# Reshaping a nanobody against a Halobacteriales ester cyclase

Our target was an ester cyclase from Halobacteriales, possibly just one domain of the full protein.

Target sequence: MKAKEQQFVTEVWNEGNFDRIGDMVSEAYTGHWFGFEDEPVDFDGFKEFIRAVRTGFPDFEMDVEFMFAEEDMIAIGFTAVGTHEGEFMGVPPTGKAGDPVPGIMIHRFENGKVVEGWAVWDALGLMQQLGVIPEKFSLASFLETTLNLTKQDVLKRTGRKA

The site lay mainly on its strands: Asp63 through Ala69, Gly77 through Thr79, and Pro102 through Ile104. Helical Lys2 and Gln6 completed a surface that mixed charged residues with aromatic rings. The binder was a nanobody of 122 residues.

Starting sequence: QVQLQESGGGLVQAGGSLRLSCAKSGRTSSVKIMGWFRQAPGKEREFVAAITLRFVLTNYADSVKGRFTILRDKGMNTAYLQMNSLEPEDTAVYYCAASGDVDLGGEDYDFWGQGTQVTVSS

Predicted structure:
């Protein structure tokens, strides 16, 4: 289990070898990705998400921070880095390279392949790095964010450009 | 290229407390886990505790659970071992260790300190 997880990170996430996904992940895969999708993610959805990440962040690199296993389950802590050079989830490229974004996933193995997964990552921290959400939550930063969005909306509606 | 420096050892009476420190320096970006081992006279070196630097997951030997706590600083450069309710059987040289291995249950560490003596008198 541990060697396959490291191989998947290296070959698929970091090198983009999508032909290798079926060797490591079951076509019956079901992913429970909290805060990302309301419905379970299937095998094709998993593959398309990796493509989307690598499109938005061509230098994307995932680093494994810990692994531990019990029975047919493995828990994995990771961090991810990249430079936002392509469109990602509707956000135009910002050019920003941020601090490592942490996440945790749990995978259940069956017949030597991942058949079910659970995942959470720091989507709030990612959106803060991209400038979509304030880095420090406070009444002042909430008001500043609201005012900035209002200014942008007003400028769009009036057609004014600098 | 990783250097580890322990401090905080000494003599203490049974029931007492000590805090060990271990600072890492050099080319440390690959270090994921820091831990403590100990070796009593005439015995094999044994695992005491480990901590993952980024996620702060901990693992303890059964003999120290509930008495010892492993911690690290926010900058991830120093690991601490808080040792409470010390017993004469805790007398040993305590070694700091560091690894780039991501397996929390692993026993092979890449880098080792020189050790610090802890002596618990009855």

Residues are numbered sequentially along each chain, with no antibody scheme. Every structure and binding effect you will meet here was computed, and none was measured. Each variant was built from the current lead, the best design so far, and compared with it.

## 1. Arg54Ser/Asp103Glu

We began in two of the binder's loops. Arg54 in CDR2 lay against the target's Glu65 and Thr79, while Asp103 in CDR3 formed a salt bridge with target Lys2. Predicted binding was weaker, and the starting design stayed in front. The variant had no reliable placement on the target. Serine gave up arginine's reach and charge, and glutamate lengthened the acid, so either could have been responsible.

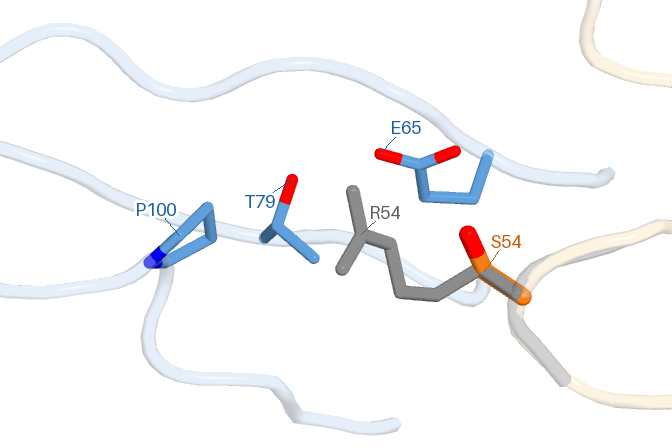
Arg54Ser laid onto the earlier design's pose near target Glu65, Thr79 and Pro100, with the old side chain gray, the new one orange and target residues blue. Only one of the repeated predictions is pictured each time, with dashes for its possible hydrogen bonds; the text counts only contacts that most of the models share.

## 2. Gly105Glu

Next came the binder's Gly105, a CDR3 residue with no steady hold on the target. Computed binding was essentially unchanged, and the swap was not kept. The glutamate did form a salt bridge with target Lys2 and leaned against Phe68. Those contacts looked favorable, so they did not explain the flat result.

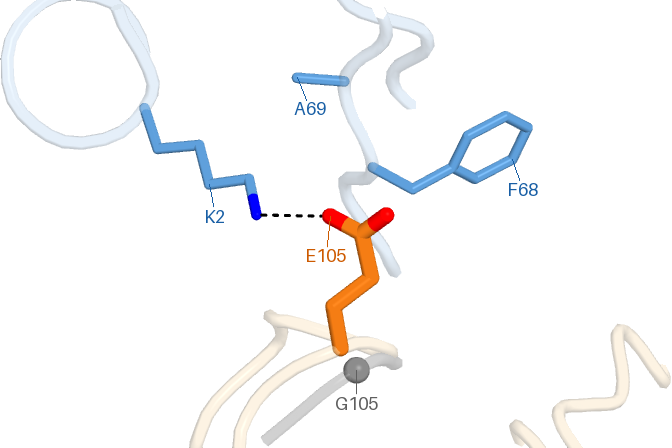
Gly105Glu with target Lys2, Phe68 and Ala69.

## 3. Leu57Val

In the binder's CDR2, Leu57 rested on the target's Phe66 and Phe68 rings. With valine there, computed binding went down, and leucine stayed. No dependable pose emerged. Valine is just as nonpolar but shorter, and in this design it may have covered the rings less well.

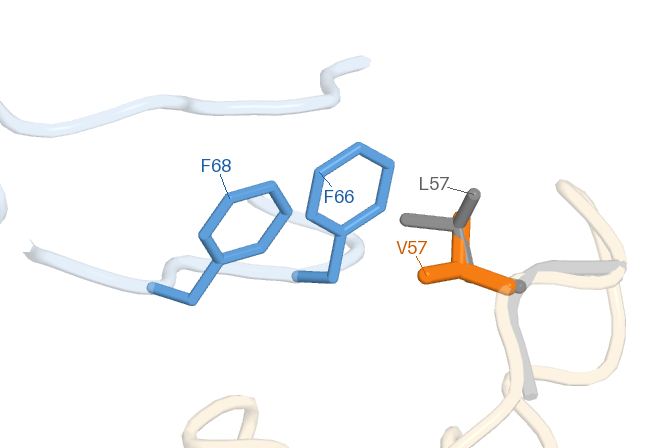
Leu57Val beside target Phe66 and Phe68.

## 4. Leu57Ile

What about isoleucine, leucine's isomer, against the same two target rings? This variant was expected to be a weaker binder and was set aside, its position on the target uncertain. Isoleucine and valine both branch next to the backbone, which suggested that shape mattered here as well as size.

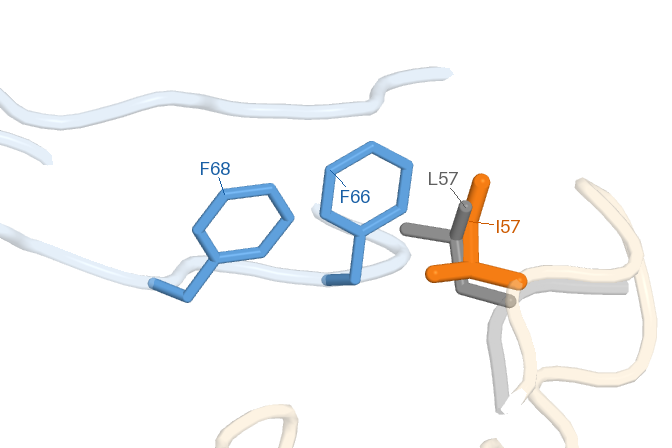
Leu57Ile beside target Phe66 and Phe68.

## 5. Lys32Asn

Over in CDR1, the binder's Lys32 made salt bridges to the target's Asp63 and Glu65. Predicted binding was weaker with asparagine, so lysine remained. The complex could not be modelled with confidence. A short, neutral amide was probably a poor substitute for a long, positive side chain facing two acids.

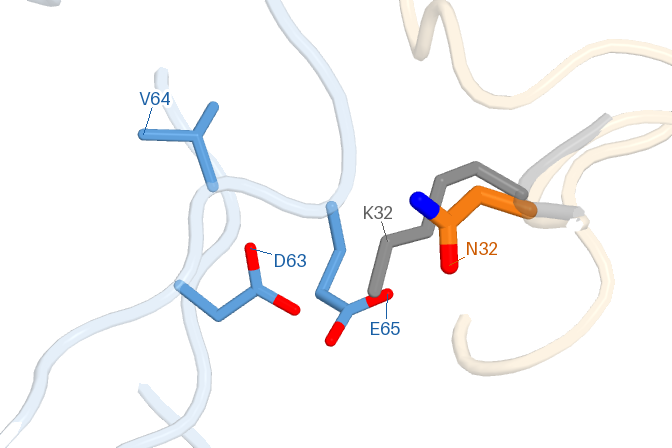
Lys32Asn laid onto the earlier design's pose, with target Asp63, Val64 and Glu65.

## 6. Phe55Tyr

The binder's Phe55, in CDR2, nestled among target Glu65, Phe66, Gly77, Phe78, Pro102, Gly103 and Ile104. Tyrosine added only a hydroxyl. Computed binding went down, no trustworthy pose was found, and the swap was dropped. Glycines leave room for a ring to lie close to a sheet, and that snug space may have offered the hydroxyl neither room nor a partner.

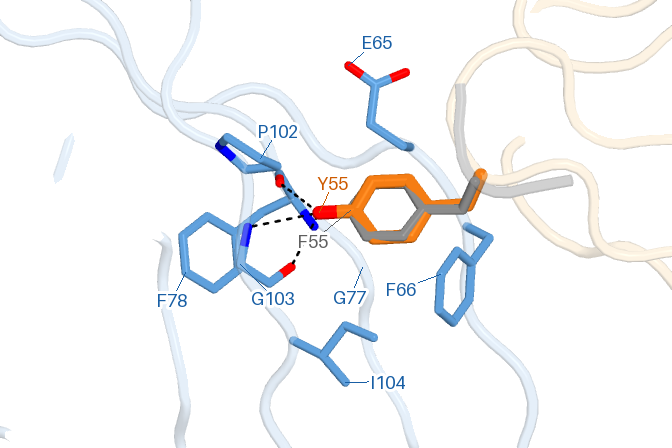
Phe55Tyr among target Glu65, Phe66, Gly77, Phe78, Pro102, Gly103 and Ile104.

## 7. Asp103Arg

Here we reversed the charge of the binder's Asp103, the salt-bridge partner of target Lys2. The result was expected to be a weaker binder, and aspartate stayed. Although no clear pose was available to inspect, the likely cause was simple: an attraction had been replaced by two positive groups near each other.

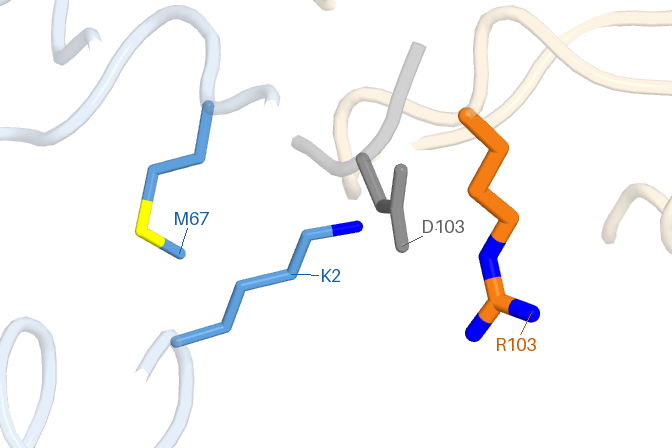
Asp103Arg laid onto the earlier design's pose, with target Lys2 and Met67.

## 8. Asp103Val/Leu104Trp

Two CDR3 neighbors changed together. The binder's Asp103 paired with target Lys2, and its Leu104 made a backbone-to-backbone hydrogen bond with target Met67. Predicted binding was weaker, and neither swap was kept. The binding arrangement became uncertain. Valine could not make the salt bridge, and tryptophan might have crowded the backbone pairing, but the effects could not be separated.

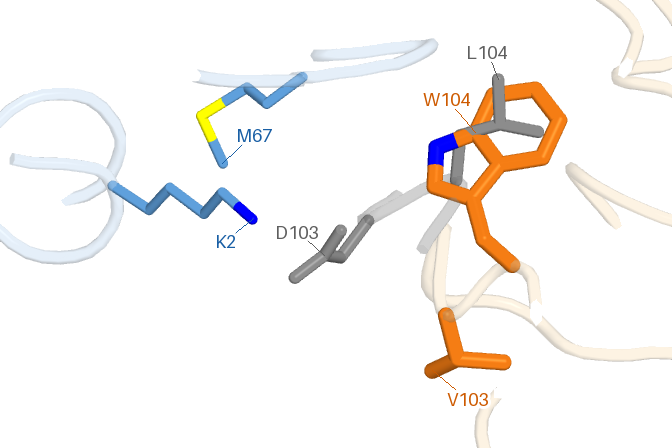
Asp103Val/Leu104Trp laid onto the earlier design's pose, with target Lys2 and Met67.

## 9. Thr52Lys/Phe55Ile

Back in the binder's CDR2, Thr52 just grazed target Phe66, while Phe55 filled the hollow around target Gly77 and Gly103. Computed binding went down, leaving the current lead in place. This pair also lacked a convincing pose. The long, charged lysine beside an aromatic ring and the loss of the flat phenyl group were both plausible causes.

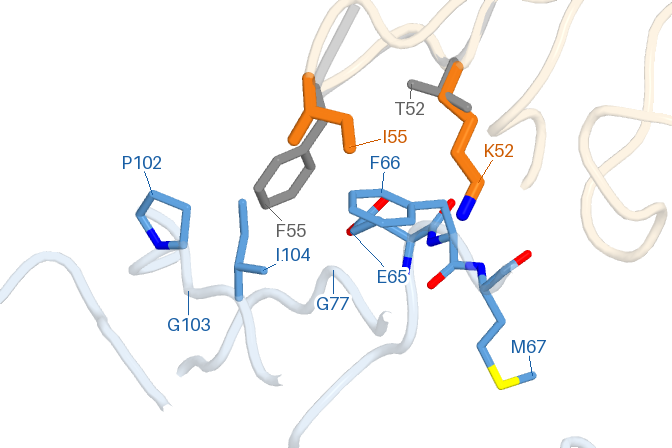
Thr52Lys/Phe55Ile laid onto the earlier design's pose, with target Glu65, Phe66, Met67, Gly77, Pro102, Gly103 and Ile104.

## 10. Phe55Leu/Asp103Tyr

This variant replaced both the binder's ring in that hollow and its acid beside target Lys2. It was expected to be a weaker binder and went no further. Its placement was unresolved. Leucine offered less flat surface and tyrosine no negative charge, though we could not tell how much each mattered.

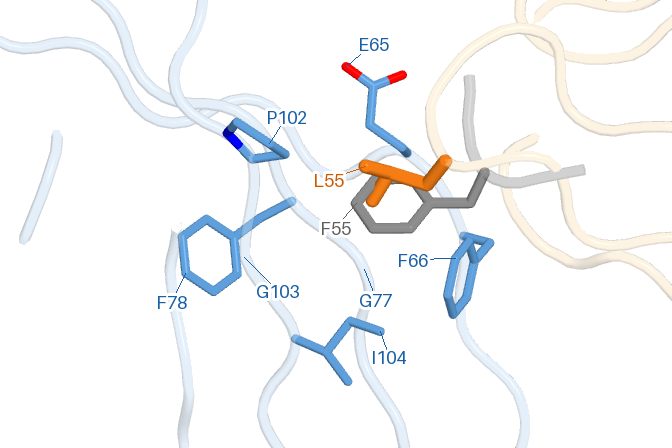
Phe55Leu among target Glu65, Phe66, Gly77, Phe78, Pro102, Gly103 and Ile104.

## 11. Leu57Val/Val102Pro

The binder's Leu57 touched target Phe66 and Phe68. Its Val102, in CDR3, ran along target Val64 through Met67 and shared a backbone hydrogen bond with Met67. Computed binding went up, and the pair became the current lead.

Val57 now touched only Phe66. The new proline kept the hydrogen bond and lay against Val64, Glu65 and Phe66, so no gain in their contacts explained the result. Since Leu57Val alone had lowered predicted binding, proline appeared to make the difference, perhaps by stiffening the loop in a shape suited to the strand.

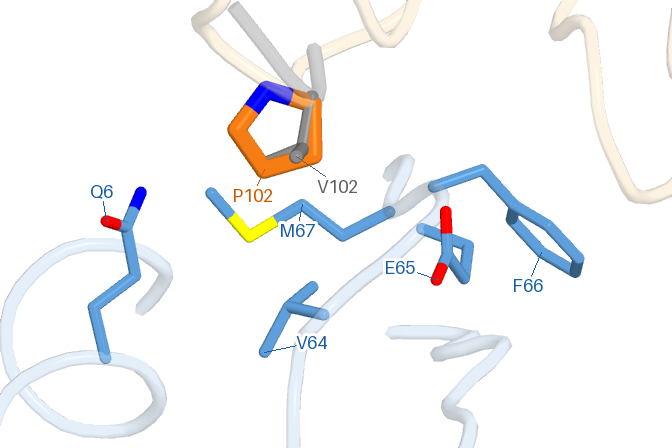
The binder's Val102Pro with target Gln6, Val64, Glu65, Phe66 and Met67.

## 12. Lys32Tyr

On this new background, tyrosine replaced the binder lysine that bridged target Asp63 and Glu65. Predicted binding was much weaker, and the swap was rejected. No credible pose remained. Small asparagine and large tyrosine had now both fared poorly, which pointed to the missing positive charge as the shared problem.

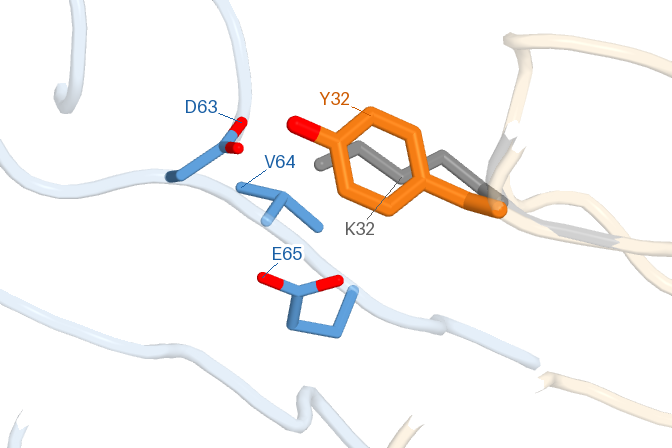
Lys32Tyr laid onto the earlier design's pose, with target Asp63, Val64 and Glu65.

## 13. Thr52Arg/Arg54Ser

In the current lead, the binder's Thr52 sat against target Phe66, and its Arg54 formed a salt bridge with target Glu65. Computed binding went down sharply, so both original residues stayed. The variant could not be placed reliably. Arginine may have been too bulky at 52, or its charge may have been missed at 54; neither swap was tested alone.

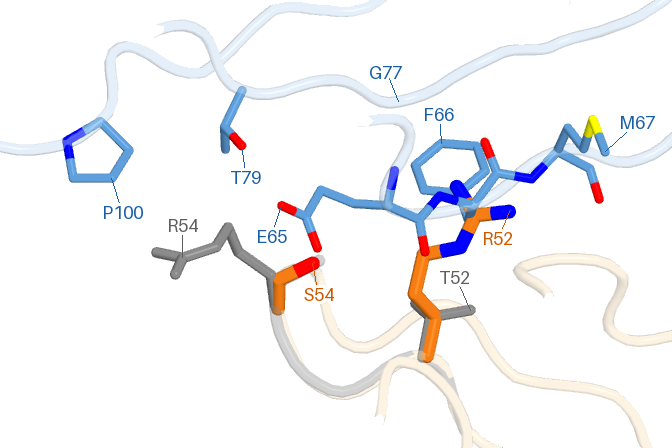
Thr52Arg/Arg54Ser laid onto the earlier design's pose, with target Glu65, Phe66, Met67, Gly77, Thr79 and Pro100.

## 14. Thr52Val

Valine kept the shape of the binder's Thr52, beside target Phe66, but exchanged its hydroxyl for a methyl. Predicted binding held about level, and the current lead stood. Val52 still met Phe66. Meanwhile, the binder's Lys32 lost its salt bridge to target Glu65 but gained contact with Val64, including a hydrogen bond to its backbone. The threonine hydroxyl seemed to contribute little.

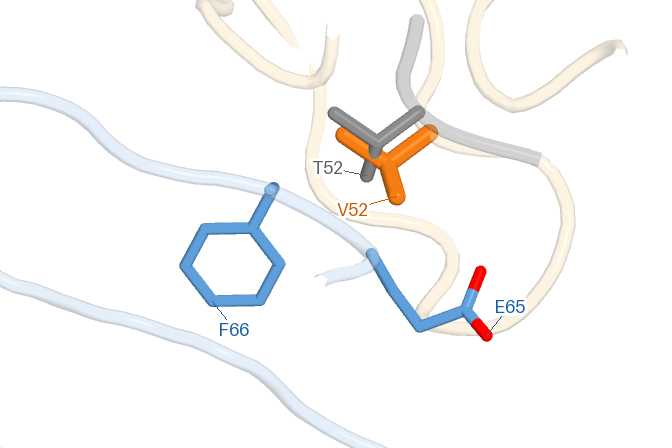
Thr52Val near target Glu65 and Phe66.

## 15. Thr52Ala

Alanine trimmed the same binder residue, next to target Phe66, to a single methyl. This variant was expected to be a stronger binder, and it became the current lead. Ala52 still touched Phe66, with no new partner to account for the gain. Given that valine had changed little, smaller size seemed the likelier benefit, perhaps letting CDR2 settle more comfortably against the ring.

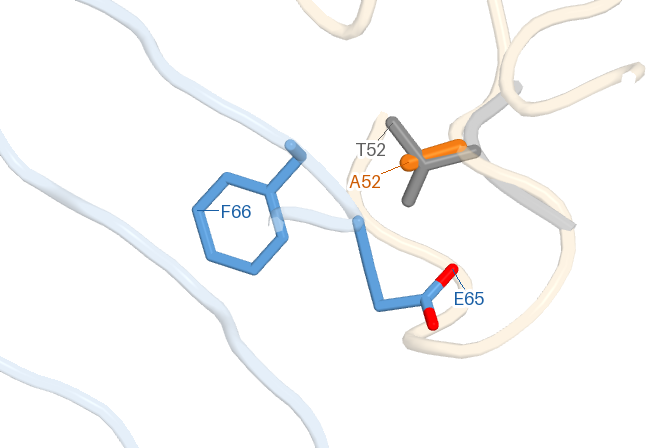
Thr52Ala near target Glu65 and Phe66.

## 16. Pro102Val

We then restored valine at the binder's position 102. The proline there touched target Gln6, Val64, Glu65 and Phe66, and its backbone bonded to Met67. Predicted binding was weaker, so proline stayed.

Valine kept the hydrogen bond and touched Met67, but lost Gln6, and the binder's Leu104 lost contact with target Phe68. This single swap isolated proline's contribution and fitted the idea that it organized the surrounding loop.

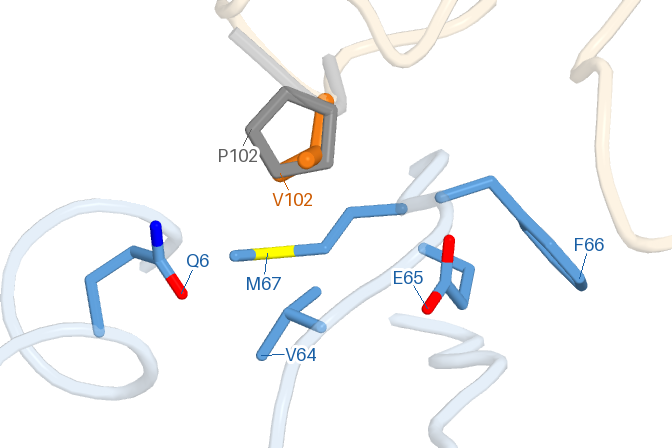
The binder's Pro102Val with target Gln6, Val64, Glu65, Phe66 and Met67.

## 17. Gly105Glu

This swap returned in a binder that now carried Ala52, Val57 and Pro102, where Gly105 only brushed target Met67. Computed binding went up, and the variant took over as the current lead.

Glu105 again formed a salt bridge with target Lys2 and lay against Phe68, but now it also hydrogen-bonded to the backbone of Ala69. Elsewhere, the binder's Lys32 gained contact with target Val64. The intervening swaps may have positioned CDR3 to make better use of a glutamate that had earlier made little difference.

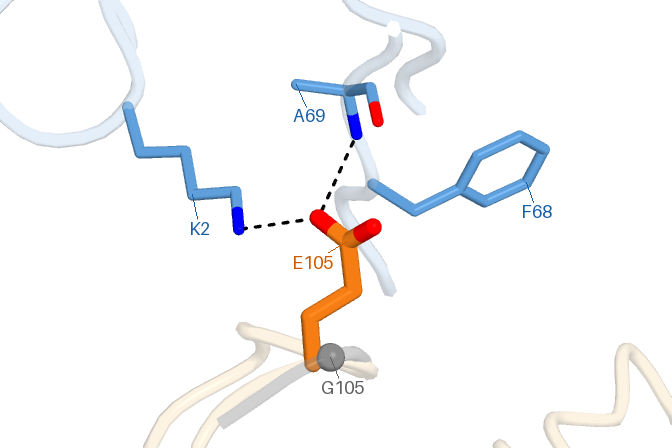
Gly105Glu with target Lys2, Phe68 and Ala69.

## 18. Phe55Lys

Lysine took the place of the binder's Phe55, whose ring lay in the hollow by target Phe66, Gly77 and Gly103, with Glu65 alongside. Predicted binding was far weaker, and phenylalanine stayed. There was no well-defined pose. Even with an acid nearby, a flexible, charged chain probably could not replace a flat ring in these largely nonpolar surroundings.

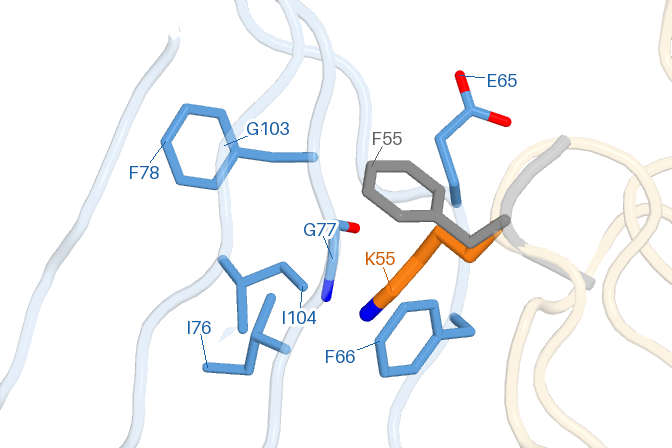
Phe55Lys laid onto the earlier design's pose, with target Glu65, Phe66, Ile76, Gly77, Phe78, Gly103 and Ile104.

## The resulting design and what the target favors

The best design overall was variant 17, carrying Thr52Ala/Leu57Val/Val102Pro/Gly105Glu. Its predicted binding was far stronger than that of the start, and its interface was modelled with confidence.

Final sequence: QVQLQESGGGLVQAGGSLRLSCAKSGRTSSVKIMGWFRQAPGKEREFVAAIALRFVVTNYADSVKGRFTILRDKGMNTAYLQMNSLEPEDTAVYYCAASGDPDLEGEDYDFWGQGTQVTVSS

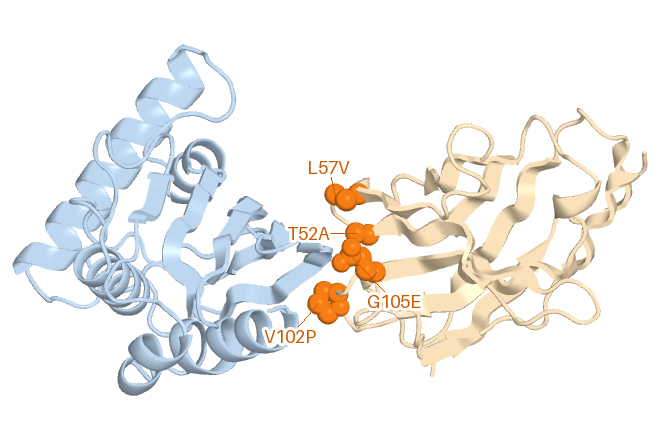
The whole final complex, with the target pale blue, the binder pale orange and side chains that differ from the start as orange spheres.

So what did this target want? At the center, the predictions favored phenylalanine at binder position 55, lying over the target's strand glycines. Every variant that replaced it fared worse, even with tyrosine. Nearby, target Phe66 was best served by a small alanine at binder position 52. The binder's Val57 met both Phe66 and Phe68 in the final model, but it was accepted only alongside proline and never showed a benefit of its own.

Along the target's strand, the predictions favored proline at binder position 102, with the backbones of 102 and Leu104 bonded to target Met67. Around this core they favored matching charges. The binder's Lys32 faced target Asp63 and Glu65, supported at Glu65 by Arg54, whose value was tested only in paired swaps. The binder's Asp103 and Glu105 faced target Lys2.

The things to avoid, by these predictions, were a neutral residue at binder position 32, a positive one at 103, and a hydroxyl or charge at 55. Long basic side chains at 52 were also suspect, though never tried alone. And background mattered: Gly105Glu raised computed binding only after the rest of the interface had changed.